Mutating a minibinder against an Ascarididae dioxygenase homolog

The target is the 1,2-dihydroxy-3-keto-5-methylthiopentene dioxygenase homolog from Ascarididae.

Target sequence: MHAWQMERYACGDRRLPHHVFPPKILTPDQLHTLTGVVYYKVDIDDPNALKKRLSKVKSERNVSSSDIFQINSSFPDFEQKLEELYEPVVKDEDSVYLIMEGSAYYDVEKEEDDWIRINVEKGDLLVIPKGLPHRFTVTPKVHVFKNSSFTEKQ

Starting binder sequence: SRAPIRIKEINQRKEGDDLFVAVYFIMDGELYEMLFKLDLNGSDGLDNATLEVRVLNEGEASELIKNPDPELVERVLEKAREIVRAQ

In silico complex, binder last:
Amino acid sequence: MHAWQMERYACGDRRLPHHVFPPKILTPDQLHTLTGVVYYKVDIDDPNALKKRLSKVKSERNVSSSDIFQINSSFPDFEQKLEELYEPVVKDEDSVYLIMEGSAYYDVEKEEDDWIRINVEKGDLLVIPKGLPHRFTVTPKVHVFKNSSFTEKQ
Amino acid sequence: SRAPIRIKEINQRKEGDDLFVAVYFIMDGELYEMLFKLDLNGSDGLDNATLEVRVLNEGEASELIKNPDPELVERVLEKAREIVRAQ
Repeated sequence: MHAWQMERYACGDRRLPHHVFPPKILTPDQLHTLTGVVYYKVDIDDPNALKKRLSKVKSERNVSSSDIFQINSSFPDFEQKLEELYEPVVKDEDSVYLIMEGSAYYDVEKEEDDWIRINVEKGDLLVIPKGLPHRFTVTPKVHVFKNSSFTEKQ
Repeated sequence: SRAPIRIKEINQRKEGDDLFVAVYFIMDGELYEMLFKLDLNGSDGLDNATLEVRVLNEGEASELIKNPDPELVERVLEKAREIVRAQ
């Protein structure tokens, strides 16, 4: 997982990194301090480690249901879906994402028009707090992206 | 022979006497990000440039190239200078 300050008012291809100059790379602790976003590294190829981490996150966040999301660059509606997913959303509950395949950007708006770009890949688990505007796109070369998302129980 | 470069996108932002340029280019099927800070009052700008070069990989966020090939840097910087001169 890598996070960085985005160039303010970035234009052009949304799937480019758009680092601010000089690049400002954020550690997981800095990301959490600035935005409230929480990150966990999960070894999804180790079934016991995966079950243990998911059980803890589900308990701490009171989440239980999961959905699988997948997008593929060979699908006819790929670009349309990416446009829809780039519209910022604000949720009334925490958003929990576990990355299963590929790589993507989750952007969070720490202040108006001031975005932090979070690059996630296989084995990254991300918690975006409720009330924090966020948006999604994939990295430039991705062919397939897949995540599991978890929603609040009841 | 040296690999051809295809410019994908060039973004720039002026801030006081500084020009910040991001060049996105494709070489050997790989996408790169090269970032420059150019001094608008300088005769060249290269001596005052802060340089970051990244390879954008599927399955990995990006990889910082700490010691990029100086010939590649010059090729990319010349394209950035052409844009500055066209201002």

Nothing here is measured in a lab: the structures are predictions, and each effect is judged from the computed interface.

The first step makes three binder mutations, K8Y, F20Q and E30W, and the result is a predicted loss. Tyrosine at position 8 still lies against target L16, but trades a salt bridge with target D13 for a hydrogen bond. Binder Q20 stays on target F21 and adds a hydrogen bond to its backbone, while W30 gives up a salt bridge to target K141. Binder Y24 also loses its bond to the backbone of target H18. The lost polar contacts may outweigh the new ones, though no single mutation can be blamed. The starting design is kept.

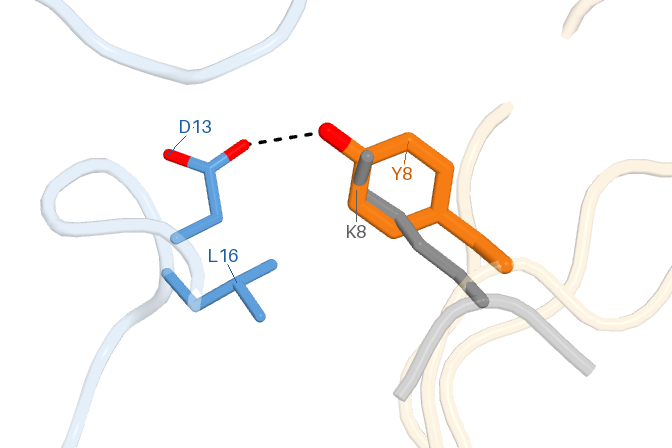
Binder K8Y beside target D13 and L16, with the old side chain in gray, the new one in orange and target residues in blue. The close-ups each come from a single predicted structure, whose polar contacts are dashed; the discussion ignores those that don't recur across predictions.

Next come L31F, E58I and E60N, which are predicted to destabilize the complex greatly. Beforehand, binder L31 rests on target P140, binder E58 lies against target K141, and binder E60 only grazes the surface. The variant has no reliable placement, so its contacts are unknown. Removing two negative charges near a target lysine could hurt, as could the bulkier ring at position 31.

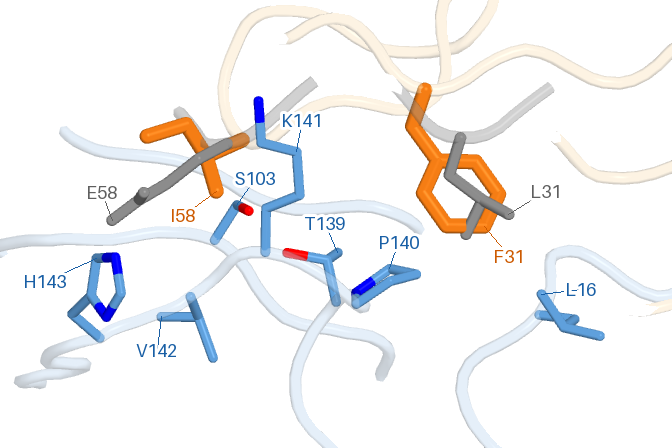
Binder E58I and L31F, with target residues including L16, P140 and K141.

Y24I, tried alone, gives a large predicted loss. The binder's tyrosine lies across target L16 and P17 and hydrogen bonds to the backbone of target H18. Isoleucine is shorter, branches close to the backbone and has no hydroxyl. The new arrangement is uncertain, but the result suggests that being hydrophobic is not enough here.

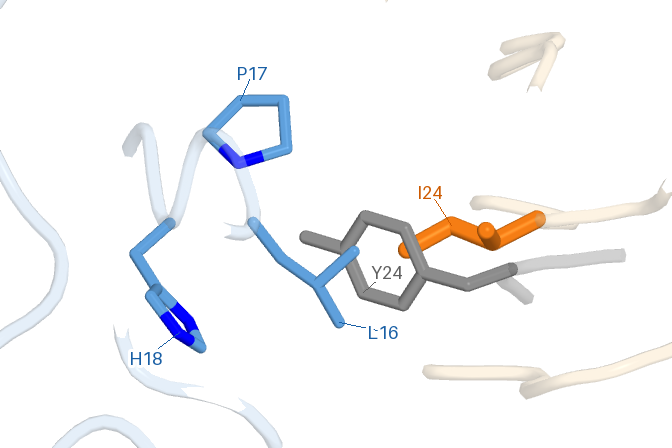
Binder Y24I with target L16, P17 and H18.

The fourth step, V53E, is predicted to stabilize the complex. This position lies on the binder's fourth strand, and neither valine nor glutamate makes a consistent target contact at this stage, so the contacts do not explain the gain. V53E is carried forward in the best design so far.

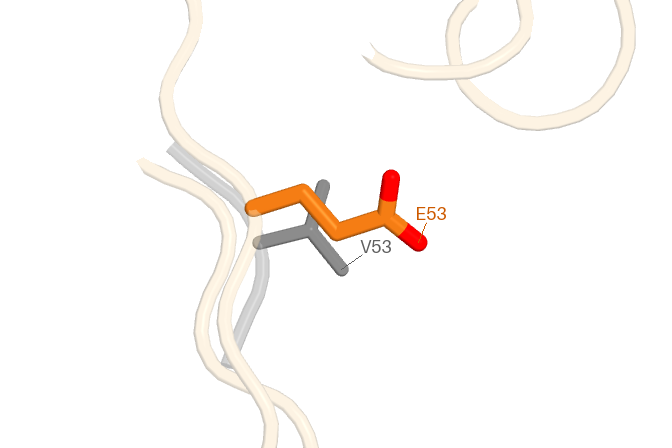
Binder V53E, with no target residue near enough to draw.

On that background, N57L brings a large predicted loss. The binder's asparagine, also on strand 4, only brushes target S103, T139 and P140. Leucine removes a polar amide from this partly polar neighborhood, but with such faint contacts before and no dependable structure after, the cause remains unclear.

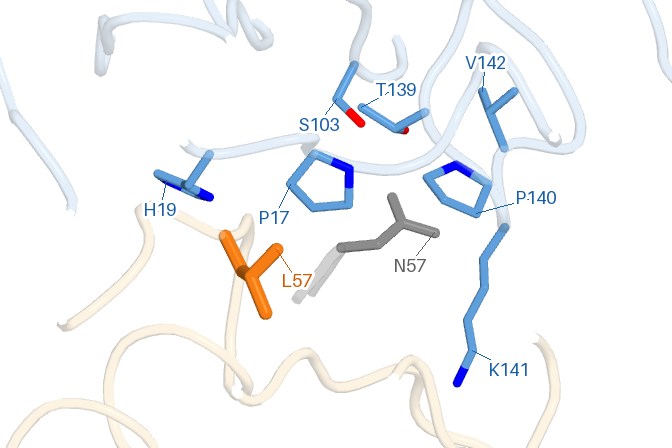
Binder N57L overlaid on the earlier pose, with target residues including S103, T139 and P140.

Pairing E33Q with L35I on strand 3 is predicted to destabilize the complex severely. Binder E33 hydrogen bonds to the backbone of target H18 and H19 and to the H19 side chain, while binder L35 covers target H19, F21 and P23. Both mutations look conservative, yet the variant cannot be placed with confidence. Glutamine turns one hydrogen bond acceptor into a donor, and isoleucine moves the side chain's branch point; either might spoil a close fit.

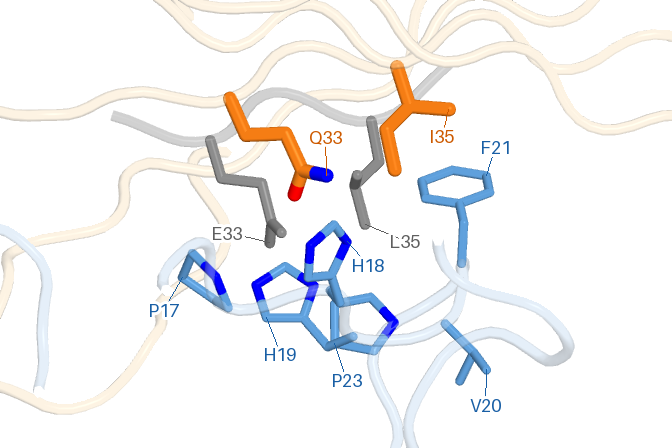
Binder E33Q and L35I, with target residues including H18, H19, F21 and P23.

With R13P, on strand 1, the outcome is a large predicted loss. The binder's arginine forms a salt bridge with target E7 and leans on target Y9. Proline has neither that charge nor that reach, and it lacks the backbone NH used in strand pairing. The model settles on no clear arrangement, so the damage could be to the interface, the strand or both.

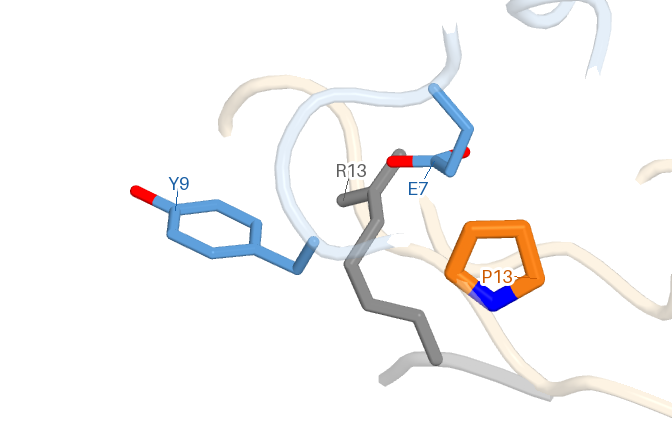
Binder R13P overlaid on the earlier pose, with target E7 and Y9.

The eighth step combines R54Y and A61P, for a steep predicted loss. Binder R54 has no consistent partner in the best design so far, while A61, in a binder loop, touches target H2. The variant's contacts are unresolved. Proline may restrict the loop unfavorably, but its effect cannot be separated from the tyrosine's.

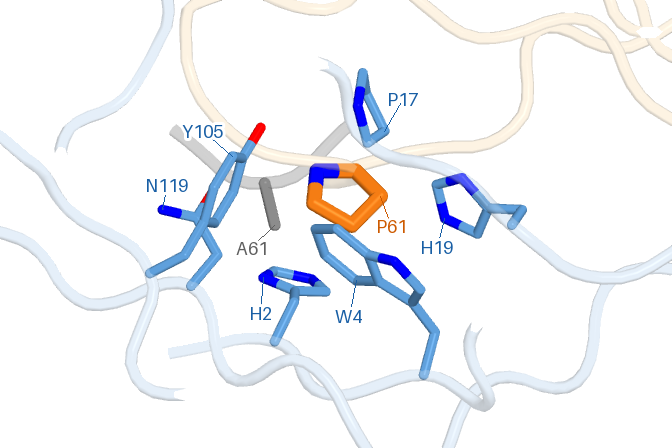
Binder A61P overlaid on the earlier pose, with target residues including H2, W4 and N119.

R13H, L35H and E52A together are predicted to destabilize the complex markedly. Histidine at binder position 13 loses both the salt bridge to target E7 and the contact with target Y9. At position 35, histidine keeps only target F21, letting go of H19 and P23. Position 52 has no lasting contact before or after. The binder shifts, and its L31 leaves target P140. Histidine seems a poor substitute for the long cation, the aliphatic side chain, or both.

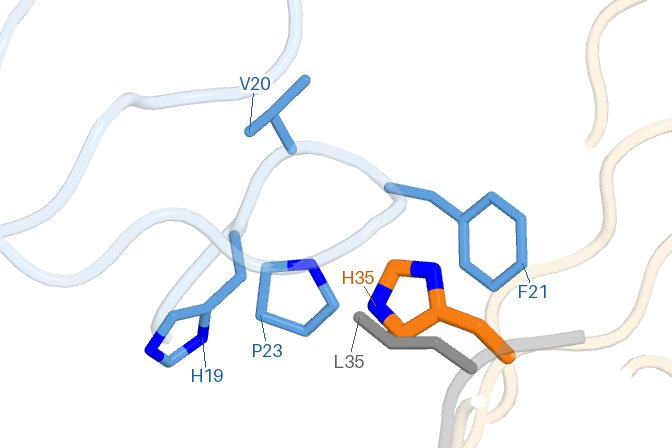
Binder L35H with target H19, V20, F21 and P23.

The next set, Y24L, L31F and R54I, produces a large predicted loss. Binder Y24 and L31 share target L16 and also reach target P17 and P140, respectively, while binder R54 makes no regular contact. No trustworthy structure emerges for the variant. As with Y24I, an aliphatic side chain replaces the tyrosine, a plausible cause that this combination cannot isolate.

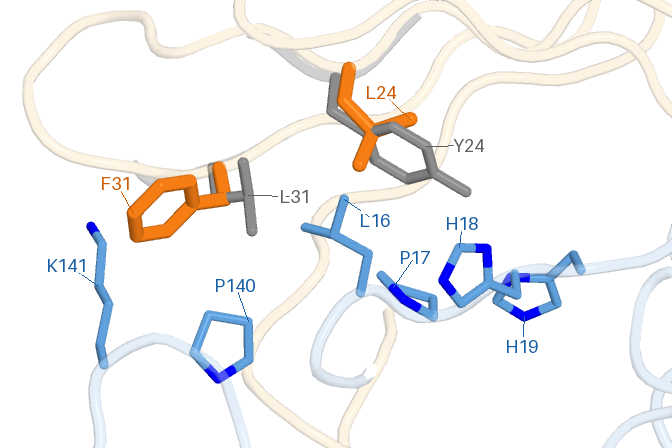
Binder Y24L and L31F overlaid on the earlier pose, with target residues including L16, P17 and P140.

N11H and S62G follow, and they give a predicted gain. On strand 1, histidine does what asparagine did, resting against target C11 and hydrogen bonding to its backbone. Binder position 62 goes from skimming target H2 to skimming target H19. Elsewhere, binder E60 gains contact with target K141, and binder E9 with target D13, despite their like charges. Glycine's flexibility might help the neighboring loop settle, though neither mutation is tested alone. Both join V53E in the best design so far.

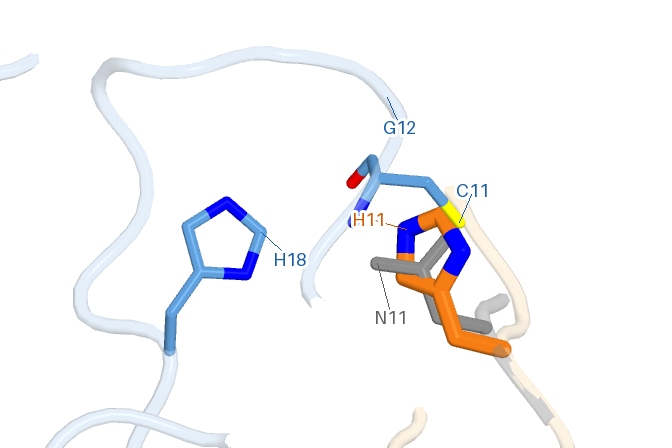
Binder N11H with target C11, G12 and H18.

The twelfth step introduces Y24R, E33L and E60Q, which are predicted to destabilize the complex strongly. Binder E60 is by now well connected, hydrogen bonding to target S103, T139 and the K141 backbone, and through its own backbone to target Y105. Glutamine could keep some of this, but leucine at position 33 cannot make glutamate's side-chain bonds to target H18 and H19, and arginine at 24 brings charge to a nonpolar contact with target L16 and P17. These are only likely costs, since the variant's placement is uncertain.

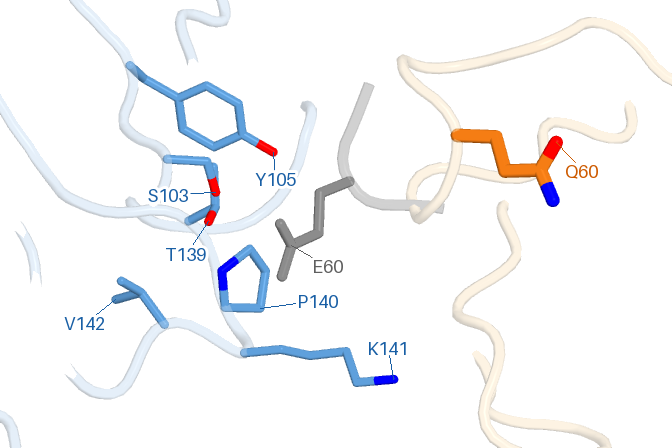
Binder E60Q overlaid on the earlier pose, with target residues including S103, Y105, T139 and K141.

V55L alone causes a large predicted loss. The valine on binder strand 4 nestles against target F21 and P23, whereas leucine, just one carbon larger, holds neither. The binder moves: its E52, R54 and L56 pick up contacts, but its E53 leaves target F21 and its E60 loses hydrogen bonds to target S103 and Y105. The compact valine appears to help seat the binder so that the loop can bond as well.

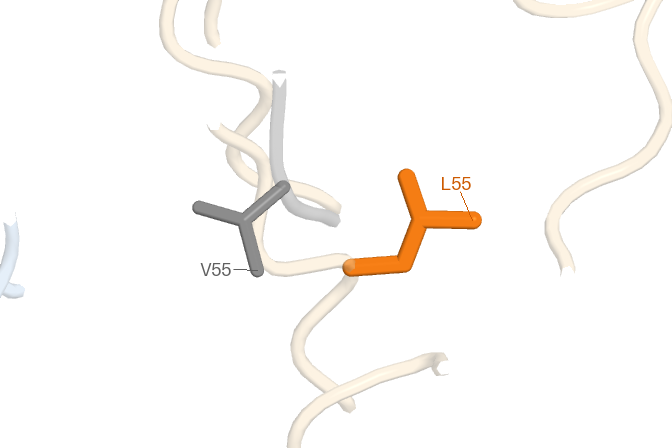
Binder V55L, with the old binder overlaid on the new pose and no target residue near enough to draw.

F20Y with E60P leaves the predicted stability essentially unchanged. Tyrosine sits on target F21 as phenylalanine did. Proline gives up the hydrogen bonds of binder E60 but lies against target Y105 and T139, and binder E33 gains contact with target P17. New packing may offset the lost bonds, which are evidently dispensable in this pairing. Neither mutation is kept.

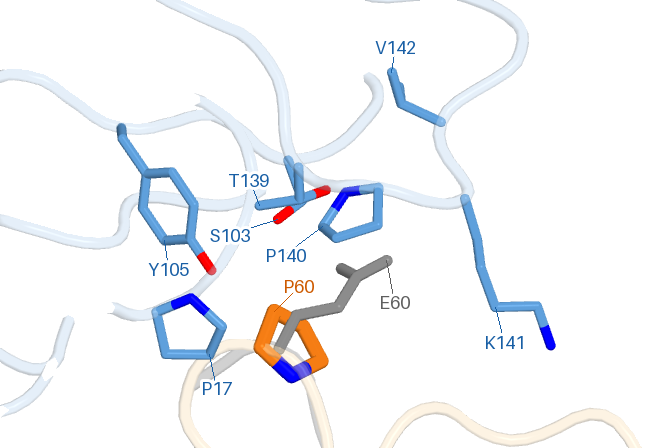
Binder E60P, with target residues including S103, Y105, T139 and K141.

Then come K8L, N57L and R81K, which yield a large predicted gain. Binder L8 drops the lysine's salt bridge with target D13 and its contact with target L16, and position 81, on the helix, has no consistent contact either way. Binder L57 now packs against target H19, where asparagine only grazed H19 and P23. Binder L31 moves from target P140 to P17, binder E63 gains a hydrogen bond to target H2, and binder L64 leaves target P23.

Recall that N57L alone gives a large predicted loss in the fifth step, when position 57 sits near target S103, T139 and P140. Its different surroundings here may suit leucine better, or the accompanying mutations may be responsible. All three enter the best design so far.

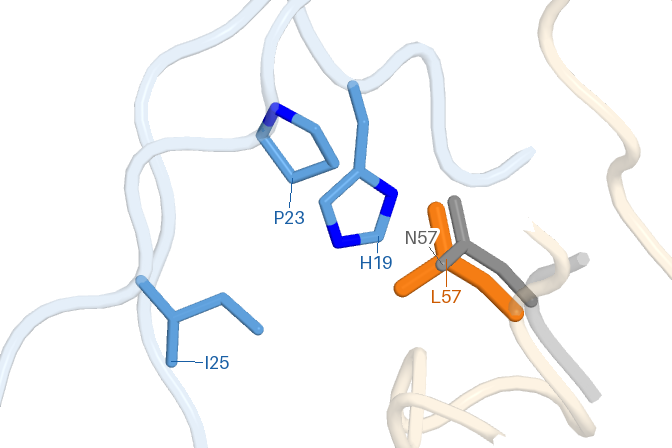
Binder N57L with target H19, P23 and I25.

E9A, E60H and A61L are predicted to destabilize this new complex greatly. Binder E9 spans target G12, D13 and L16 and hydrogen bonds to the D13 backbone. Alanine would relieve the repulsion between the two acids, but also remove most of the side chain making those contacts. Meanwhile, the binder loop loses its glutamate and gains bulk beside target H2. Without a dependable structure for the variant, any of these could be the cause.

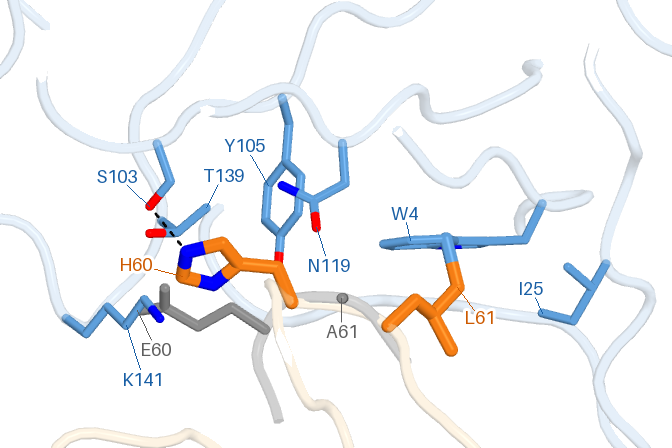
Binder E60H and A61L, with target residues including W4, S103, Y105 and T139.

For H11Y and G59V, the prediction is a large loss. Tyrosine abandons target C11, instead hydrogen bonding to target E7 and touching H18 and F21. In the binder loop, glycine only brushes target P17, whereas valine makes a backbone hydrogen bond to target H2. The binder shifts, its E9 loses its hold on target G12 and the D13 backbone, and its E60 gains a salt bridge to target K141 but nears the like-charged target E121. The new contacts apparently do not repay the loss of the old arrangement.

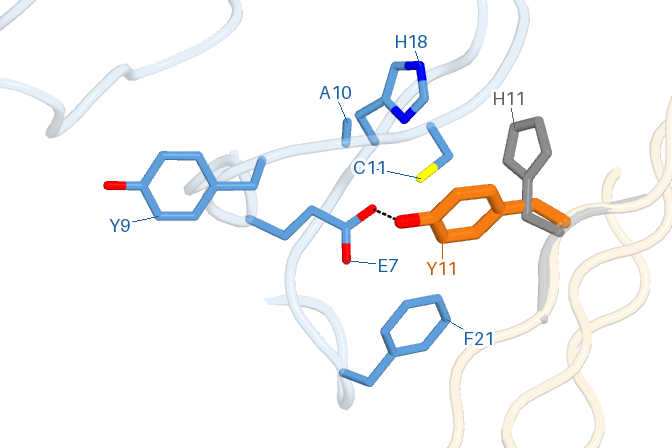
Binder H11Y, with the old binder overlaid on the new pose and target residues including E7, C11, H18 and F21.

Combining F20V, Y24W and L31I results in a heavy predicted loss. The smaller valine still reaches target F21. Tryptophan keeps target L16 but exchanges P17 for H18, and isoleucine leaves target L16 and P17 for P140. Binder L57 gains target P23, while binder E33 loses its bond to the target H18 backbone. A looser grip around target P17 and H18 is a reasonable explanation, and the mutations are dropped.

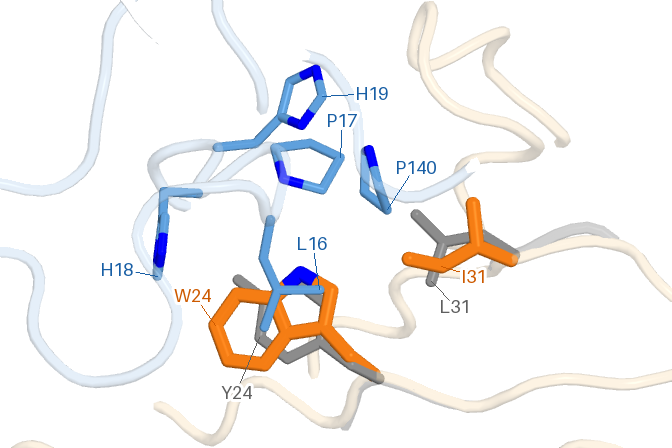
Binder Y24W and L31I with target L16, P17, H18, H19 and P140.

The best design overall carries K8L, N11H, V53E, N57L, S62G and R81K. It shows a large predicted gain over the start, and its interface is modelled with confidence.

Final binder sequence: SRAPIRILEIHQRKEGDDLFVAVYFIMDGELYEMLFKLDLNGSDGLDNATLEERVLLEGEAGELIKNPDPELVERVLEKAKEIVRAQ

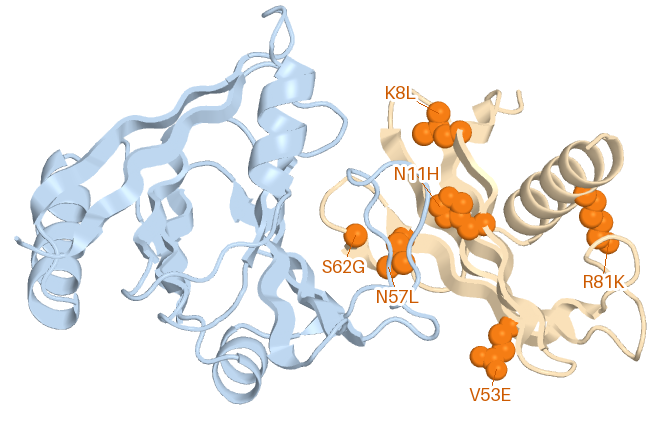
The whole final complex, with the target in pale blue, the binder in pale orange and the side chains that differ from the start as orange spheres.

The predictions favor a binder whose strands cover the target loop from L16 to P23 with closely fitted, mostly nonpolar side chains. Binder Y24 and L31 meet target L16 and P17, binder F20, L35 and V55 cover target F21 and P23 between them, and binder L57 meets target H19. Single mutations most directly support tyrosine at 24 and valine at 55. Position 20 appears to accept tyrosine too, while leucine at 57 is favored only in the later combination.

Around this patch, the favored design supplies polar partners: binder R13 for target E7, binder E30 for target K141, binder E33 for target H18 and H19, and binder E9 and H11 for the backbone of target D13 and C11. Binder A61 and E63 meet target H2, and binder E60 bonds to target S103 and T139, although proline is tolerated there alongside F20Y. The salt bridge from binder position 8 can be spared.

The predictions argue against isoleucine at binder position 24, leucine at 55 and proline at 13. Less certainly, because the evidence comes from combined mutations, they also discourage replacing binder L31, E33 or L35, or enlarging the small loop residues G59 and A61.